Designing a minibinder against a fungal A/B barrel protein

The target is a stress-response A/B barrel domain-containing protein from the leotiomyceta fungi, and the sequence shown may be one domain of it. All structures and binding outcomes here are computed, not measured.

Target sequence: MQEDVSGDVRDRLITSSPSSPRDQQHPFTITNTRYDNLHKALVPQEEVKAICDAMLGLKEKCIQPTSQQQYVKSMVGGLENSPEGLQDGITHVFVAEFESAEDREYYLHKDPAHLAFVQEAGKVALKVRVVDFTPGAF

Starting binder, 86 residues: QNSYILVLALGISLPELSEEDLEEAERAADKLSNSEVFEVAIAIRELLKKGVSYEEARKIIAKRFPDYADEALIILRIVYKAAGRL

Modelled complex:
Amino acid sequence: MQEDVSGDVRDRLITSSPSSPRDQQHPFTITNTRYDNLHKALVPQEEVKAICDAMLGLKEKCIQPTSQQQYVKSMVGGLENSPEGLQDGITHVFVAEFESAEDREYYLHKDPAHLAFVQEAGKVALKVRVVDFTPGAF
Amino acid sequence: QNSYILVLALGISLPELSEEDLEEAERAADKLSNSEVFEVAIAIRELLKKGVSYEEARKIIAKRFPDYADEALIILRIVYKAAGRL
Repeated sequence: MQEDVSGDVRDRLITSSPSSPRDQQHPFTITNTRYDNLHKALVPQEEVKAICDAMLGLKEKCIQPTSQQQYVKSMVGGLENSPEGLQDGITHVFVAEFESAEDREYYLHKDPAHLAFVQEAGKVALKVRVVDFTPGAF
Repeated sequence: QNSYILVLALGISLPELSEEDLEEAERAADKLSNSEVFEVAIAIRELLKKGVSYEEARKIIAKRFPDYADEALIILRIVYKAAGRL
């Protein structure tokens, strides 16, 4: 009964036996469930995904009440991946574009889809930075 | 000019740790049970969400986890560093 699937933690290592592809995929690291558990509790991936999806979805959900039309011209985002090491705790970046200052003002202070997003993101975010600019203005 | 750009930068996960920091965090976590790691992680996450300074967080963590304070403080430092809050 020395099957690879018996329930001891040693037996779980046996199910990942040294001859398995899993050993070749991780030659210098062993699966560390304690660190994995720490990471999962610090960073709930379902909540991270939900915030990213909600932010990107604002392009469709944000509607000007006077025109009844979408007014966010573009919304893009992604995982920061700079090699310079200057991220200072930032992990995700989103860039929104508006055609007018009035649209941005409505987005920031009145749009119910954006305000709801702010409430949900506030439950998850560890750090928030917002900077705005007009292209070409220096 | 008909373009107004808003950039939202969020810290909502941990950045990739350096190899040194990852190894140090792994060594500290390996000395704890799974339940102890979970409790430490939850406490640190709540401190980050509340905006507690690193120096105050050290006091809280050491007092709350006296039996493995050294390990918990190592994890705290690495997480606060990664969150840009050190």

The site is a set of target strands, spanning T91 to F98 and L126 to F133, with a helical surface nearby that includes Y35, L38 and L42. The binder's first strand pairs with the target strands, while its following loop and helices lie against the surrounding surface. Each mutant is built on the baseline, the best design so far, and compared with it. Replacements are always in the binder, and target residues are labelled as such.

1. Q: A83, in helix 4, only grazes target D88, G89 and K127. True or false: the A83M mutant is predicted to bind less tightly than the baseline. A: False; it is predicted to bind more tightly and becomes the baseline. Methionine rests against target G89 and L126, and binder K49 also gains contact with that leucine. The longer side chain probably covers nonpolar surface that alanine cannot reach.

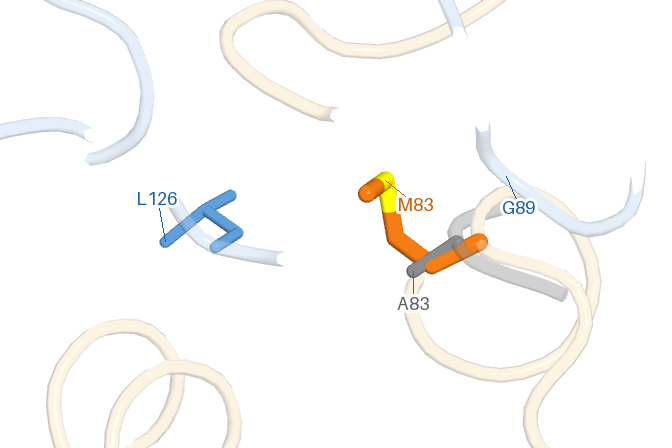
A83M beside target G89 and L126, with the old side chain gray, the new one orange and target residues blue. The close-ups each come from a single predicted structure, whose polar contacts are dashed; the text goes by what most predictions agree on, which may be fewer bonds.

2. Q: Loop residue I12 contacts target V48, H92, V124 and A125, while D30 in helix 1 skims target R34. Could I12L with D30E cost the binder some grip? A: No, the predicted grip tightens, and both are carried forward. Leucine keeps those contacts except target V124, and glutamate remains peripheral. The contacts do not explain the gain, and neither replacement can be credited alone.

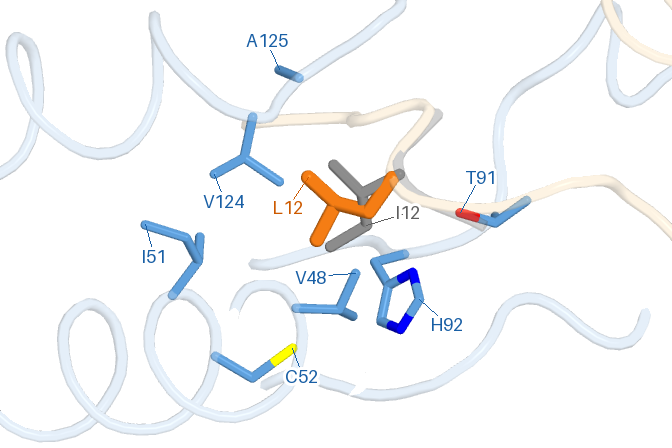
I12L among target V48, H92, V124 and A125.

3. Q: E26 in helix 1 lies against target Y35, and M83 against target G89 and L126. Does E26A with M83F make the binder stickier? A: No, it is predicted to be less sticky, so the baseline stays. Alanine meets target N32 instead of Y35, and phenylalanine loses target G89. Either lost contact could be responsible.

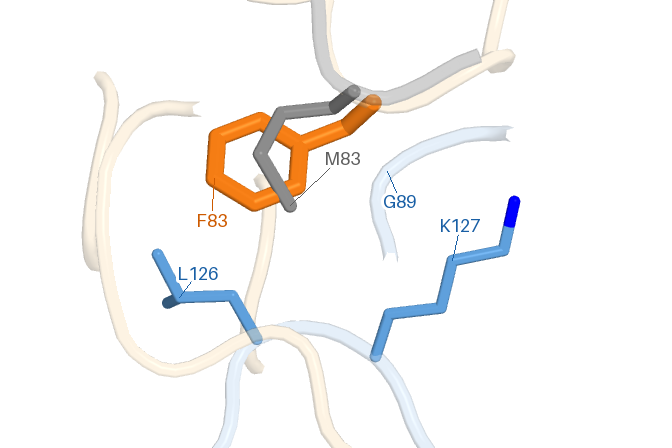
M83F near target G89, L126 and K127.

4. Q: E30 brushes target R34, and R45 in helix 2 rests on target L42 and P44. Is the binder improved by E30I with R45L? A: It appears not; predicted binding worsens greatly. Isoleucine stays at the margin, while leucine trades target P44 for L126. Removing a positive charge near target E47 may matter, though the pair does not isolate this.

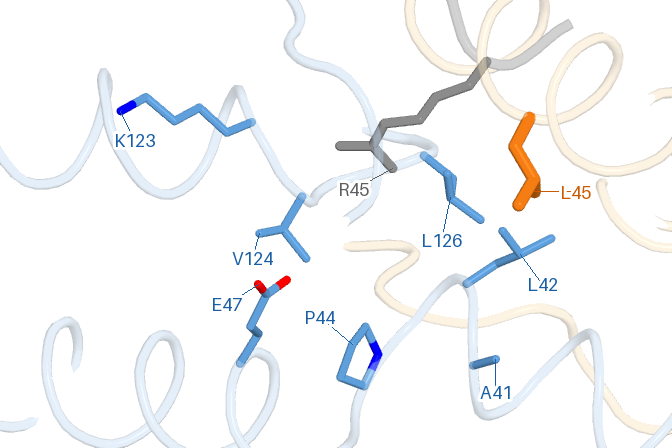
R45L near target L42, P44, E47 and L126.

5. Q: L12 nestles against target V48, H92 and A125, and L48 in helix 2 touches target L126. True or false: the L12Y, L48V mutant binds less tightly in the model. A: True, much less tightly. Tyrosine adds target V43 and V124, but valine has no lasting contact, and binder S13 and P15 lose theirs. The ring may displace the loop, or valine may be too short.

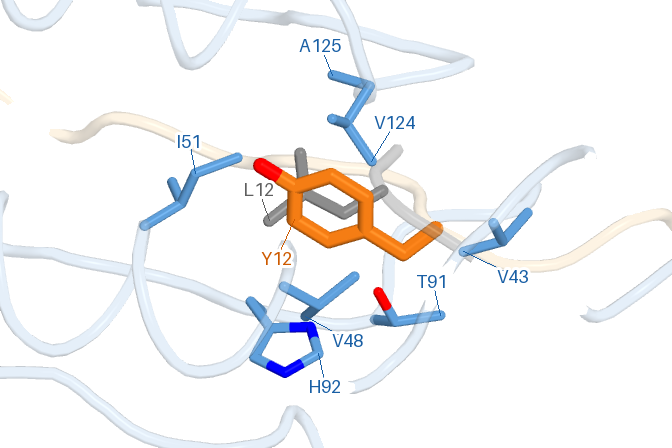
L12Y among target V43, V48, H92, V124 and A125.

6. Q: Strand residue V7 meets target V131 through both side chain and backbone, and loop residue S13 touches target V43. Could V7K with S13Q weaken the grip? A: Yes, the predicted grip loosens sharply. Lysine makes only glancing contacts and loses the backbone pairing, while glutamine shifts to target G89. A charge within the paired strand is a plausible cause, although both replacements may contribute.

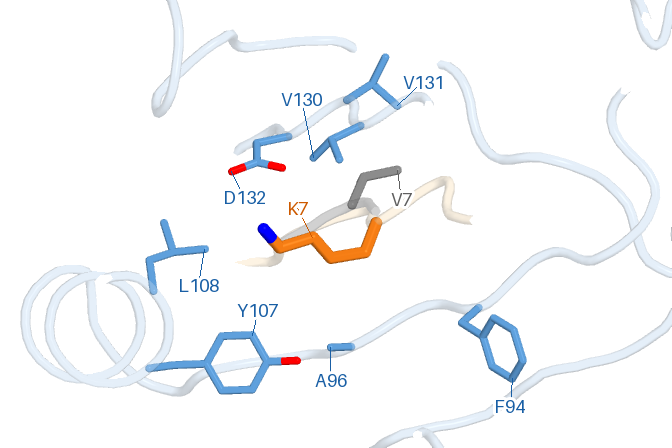
V7K near target F94, A96, V130, V131 and D132.

7. Q: N34 in helix 2 hydrogen-bonds to target R34 and N37. Does N34E make the binder stickier? A: No, it is predicted to be about equally sticky, and is not kept. Glutamate lies against target R34 without either hydrogen bond, suggesting that those bonds add little or that charge attraction compensates.

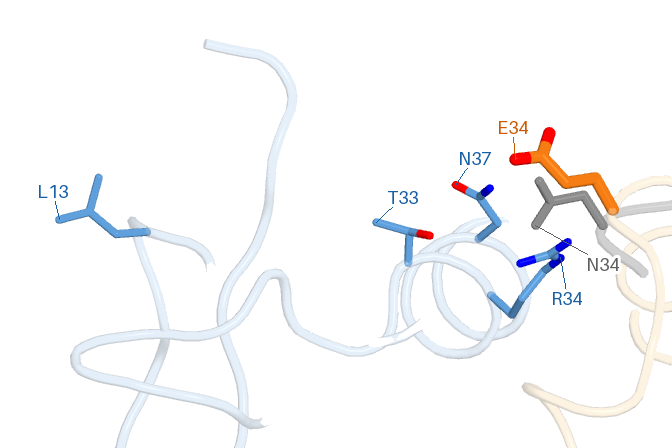
N34E beside target R34 and N37.

8. Q: In helix 2, I44 touches target L42, and R45 touches target L42 and P44. Is the binder improved by I44M with R45H? A: It appears not; computed binding worsens. Methionine adds target L38, while histidine hydrogen-bonds to the backbone of target L42 but loses P44. As in mutant 4, arginine's reach and charge may be missed, but again a second replacement clouds the comparison.

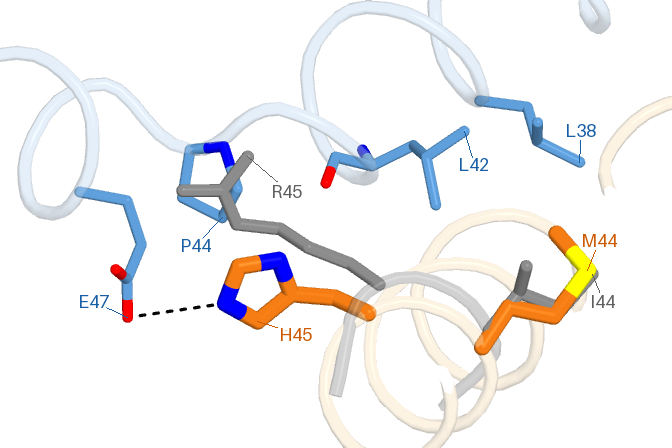
I44M and R45H near target L38, L42, P44 and E47.

9. Q: S13 touches target V43, while K49 in helix 2 contacts target L126 and hydrogen-bonds to the backbone of target K123. True or false: the S13T, K49I mutant is expected to bind less tightly. A: False; it is predicted to bind far more tightly and becomes the baseline. Threonine adds target V48 and a backbone hydrogen bond to target T91. Isoleucine settles against target K123, V124 and L126. Better nonpolar packing at either position, or the removal of a positive charge near target lysines, could explain the gain.

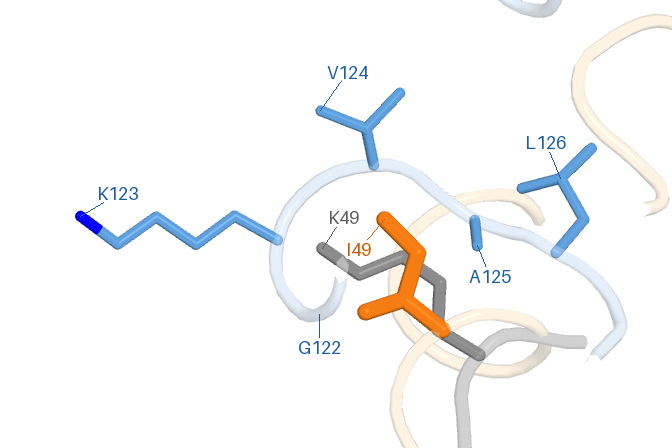
K49I beside target K123, V124 and L126.

10. Q: Strand residue L8 reaches target M55 and F117, and L12 lies against target V48, H92 and A125. Could L8I with L12G cost some grip? A: Yes, a great deal in the model. Isoleucine trades target F117 for F94 and V130, and glycine retains only a backbone hydrogen bond to target T91. Emptying the space filled by L12 is a likely cost, though its share is unknown.

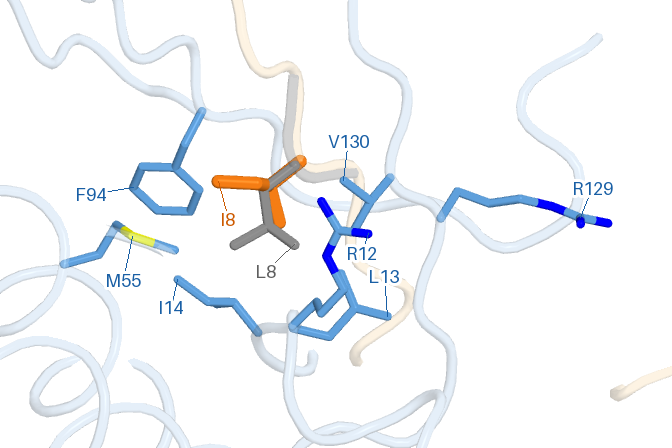
L8I near target M55, F94 and V130.

11. Q: Binder A41, in helix 2, sits against target L38, A41 and L42. Does A41D make the binder stickier? A: No, it is predicted to be far less sticky. Aspartate holds no consistent contact with the target. This snug, nonpolar patch probably cannot accommodate a charged group that would have to shed its water.

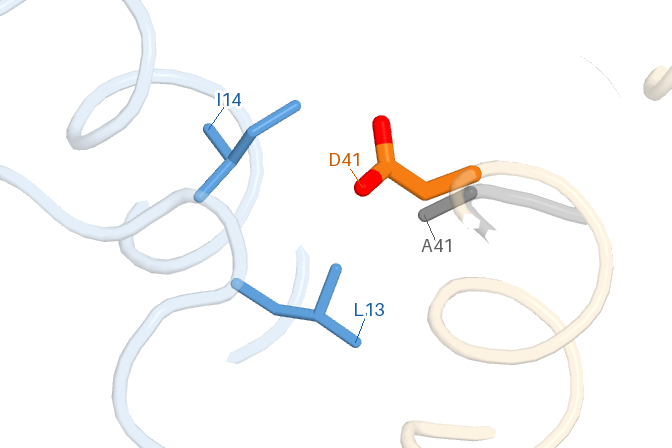
A41D with target L13 and I14.

12. Q: Strand residue Y4 lies along target E99, S100, A101 and R104, and loop residue L17 touches target Y35. Is the binder improved by Y4D with L17N? A: It appears not; predicted binding worsens. Aspartate forms a salt bridge with target R104 and a hydrogen bond to target T134, but loses E99 and S100. Asparagine hydrogen-bonds to target Y35. These polar links seem not to repay the lost packing.

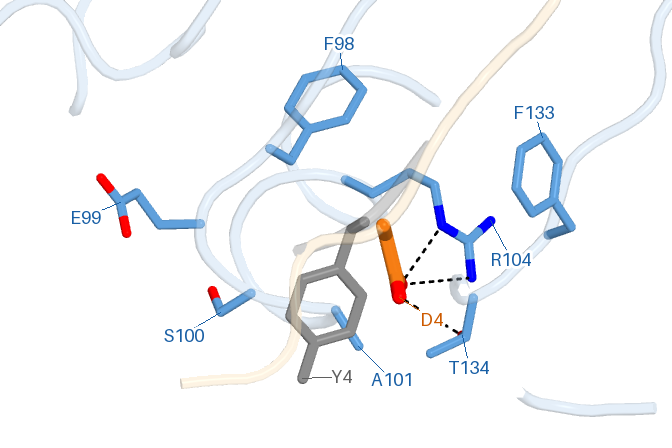
Y4D near target E99, S100, A101, R104 and T134.

13. Q: L8 contacts target M55 and F117. True or false: the L8F mutant binds less tightly in the model. A: False; predicted binding is roughly equal, and the baseline stays. Phenylalanine keeps target M55 and the backbone pairing with target F94, while exchanging F117 for V130. One large nonpolar side chain apparently stands in for the other.

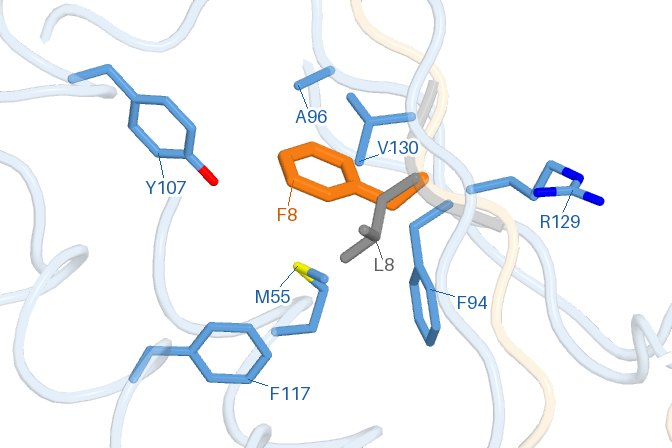
L8F among target M55, F94, F117 and V130.

14. Q: E30 makes only slight contact with target R34. Could E30F loosen the grip? A: No, the predicted grip stays about as before, and the mutant is not kept. Phenylalanine is just as peripheral. This tolerance hints that I12L and R45L mattered more than their partners in mutants 2 and 4.

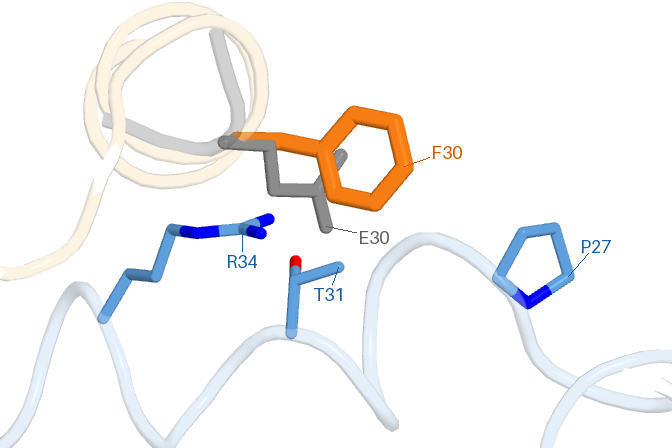
E30F near target P27, T31 and R34.

15. Q: L17 rests on target Y35, and loop residue G84 makes a backbone hydrogen bond to target K127. Does L17A with G84A make the binder stickier? A: No, less sticky by prediction. A17 no longer holds onto the target, and A84 touches target D88 but loses the hydrogen bond. Reduced packing or a less flexible loop could each be responsible.

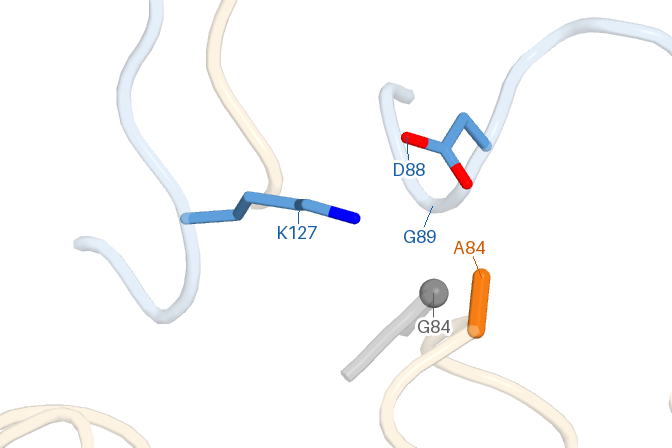
G84A near target D88, G89 and K127.

16. Q: A82 in helix 4 lightly touches target G89. Is the binder improved by A82E? A: It appears not; computed binding is much worse. The new residue gains a backbone hydrogen bond with target G89, so its contacts do not explain the drop. Repulsion from target D88 or disturbed packing within the binder is possible.

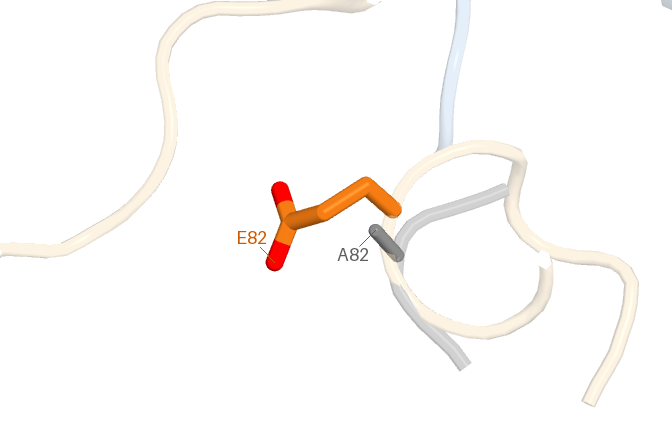
A82E, with no target residue close enough to be drawn.

17. Q: Loop residue L14 lies against target H39 and L42. True or false: the L14A mutant is expected to bind less tightly. A: True, far less tightly in the model. Alanine merely grazes target V43, and binder P15 loses target G89. Leucine's bulk probably anchors the loop against the target's helix.

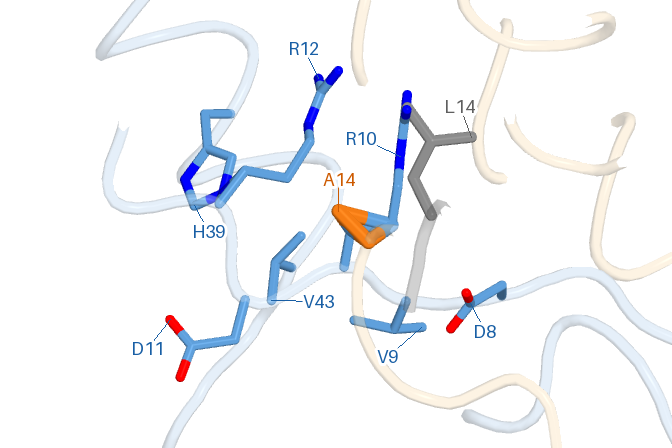
L14A near target H39 and V43.

The best design overall is mutant 9, which carries I12L, S13T, D30E, K49I and A83M. It is predicted to bind far better than the starting binder, with a confidently modelled interface.

Final sequence: QNSYILVLALGLTLPELSEEDLEEAERAAEKLSNSEVFEVAIAIRELLIKGVSYEEARKIIAKRFPDYADEALIILRIVYKAMGRL

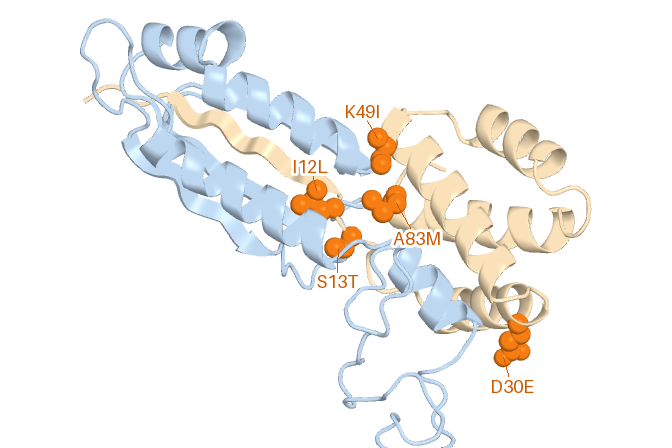
The final complex, with the target pale blue, the binder pale orange and the side chains that differ from the start as orange spheres.

The predictions favor a binder strand, residues 4 to 11, that pairs with the target's strands and presents mostly nonpolar side chains: tyrosine at 4, valine at 7, and leucine or phenylalanine at 8. In the following loop, they favor leucine at 14 against target H39 and L42. Leucine at 12 and 17 and threonine at 13 also look suitable, though these are tested only in pairs. The helices do best with a small nonpolar residue at 41, arginine at 45 near target E47, and L48, I49 and M83 gathered around target L126. Of those, only 41 and 83 are tested alone. Positions 30 and 34 tolerate the single replacements tried.

The predictions argue against acidic residues at 41 and 82 and against shrinking L14. Less certainly, they also argue against lysine at 7, glycine or tyrosine at 12, and trading nonpolar packing for polar bonds.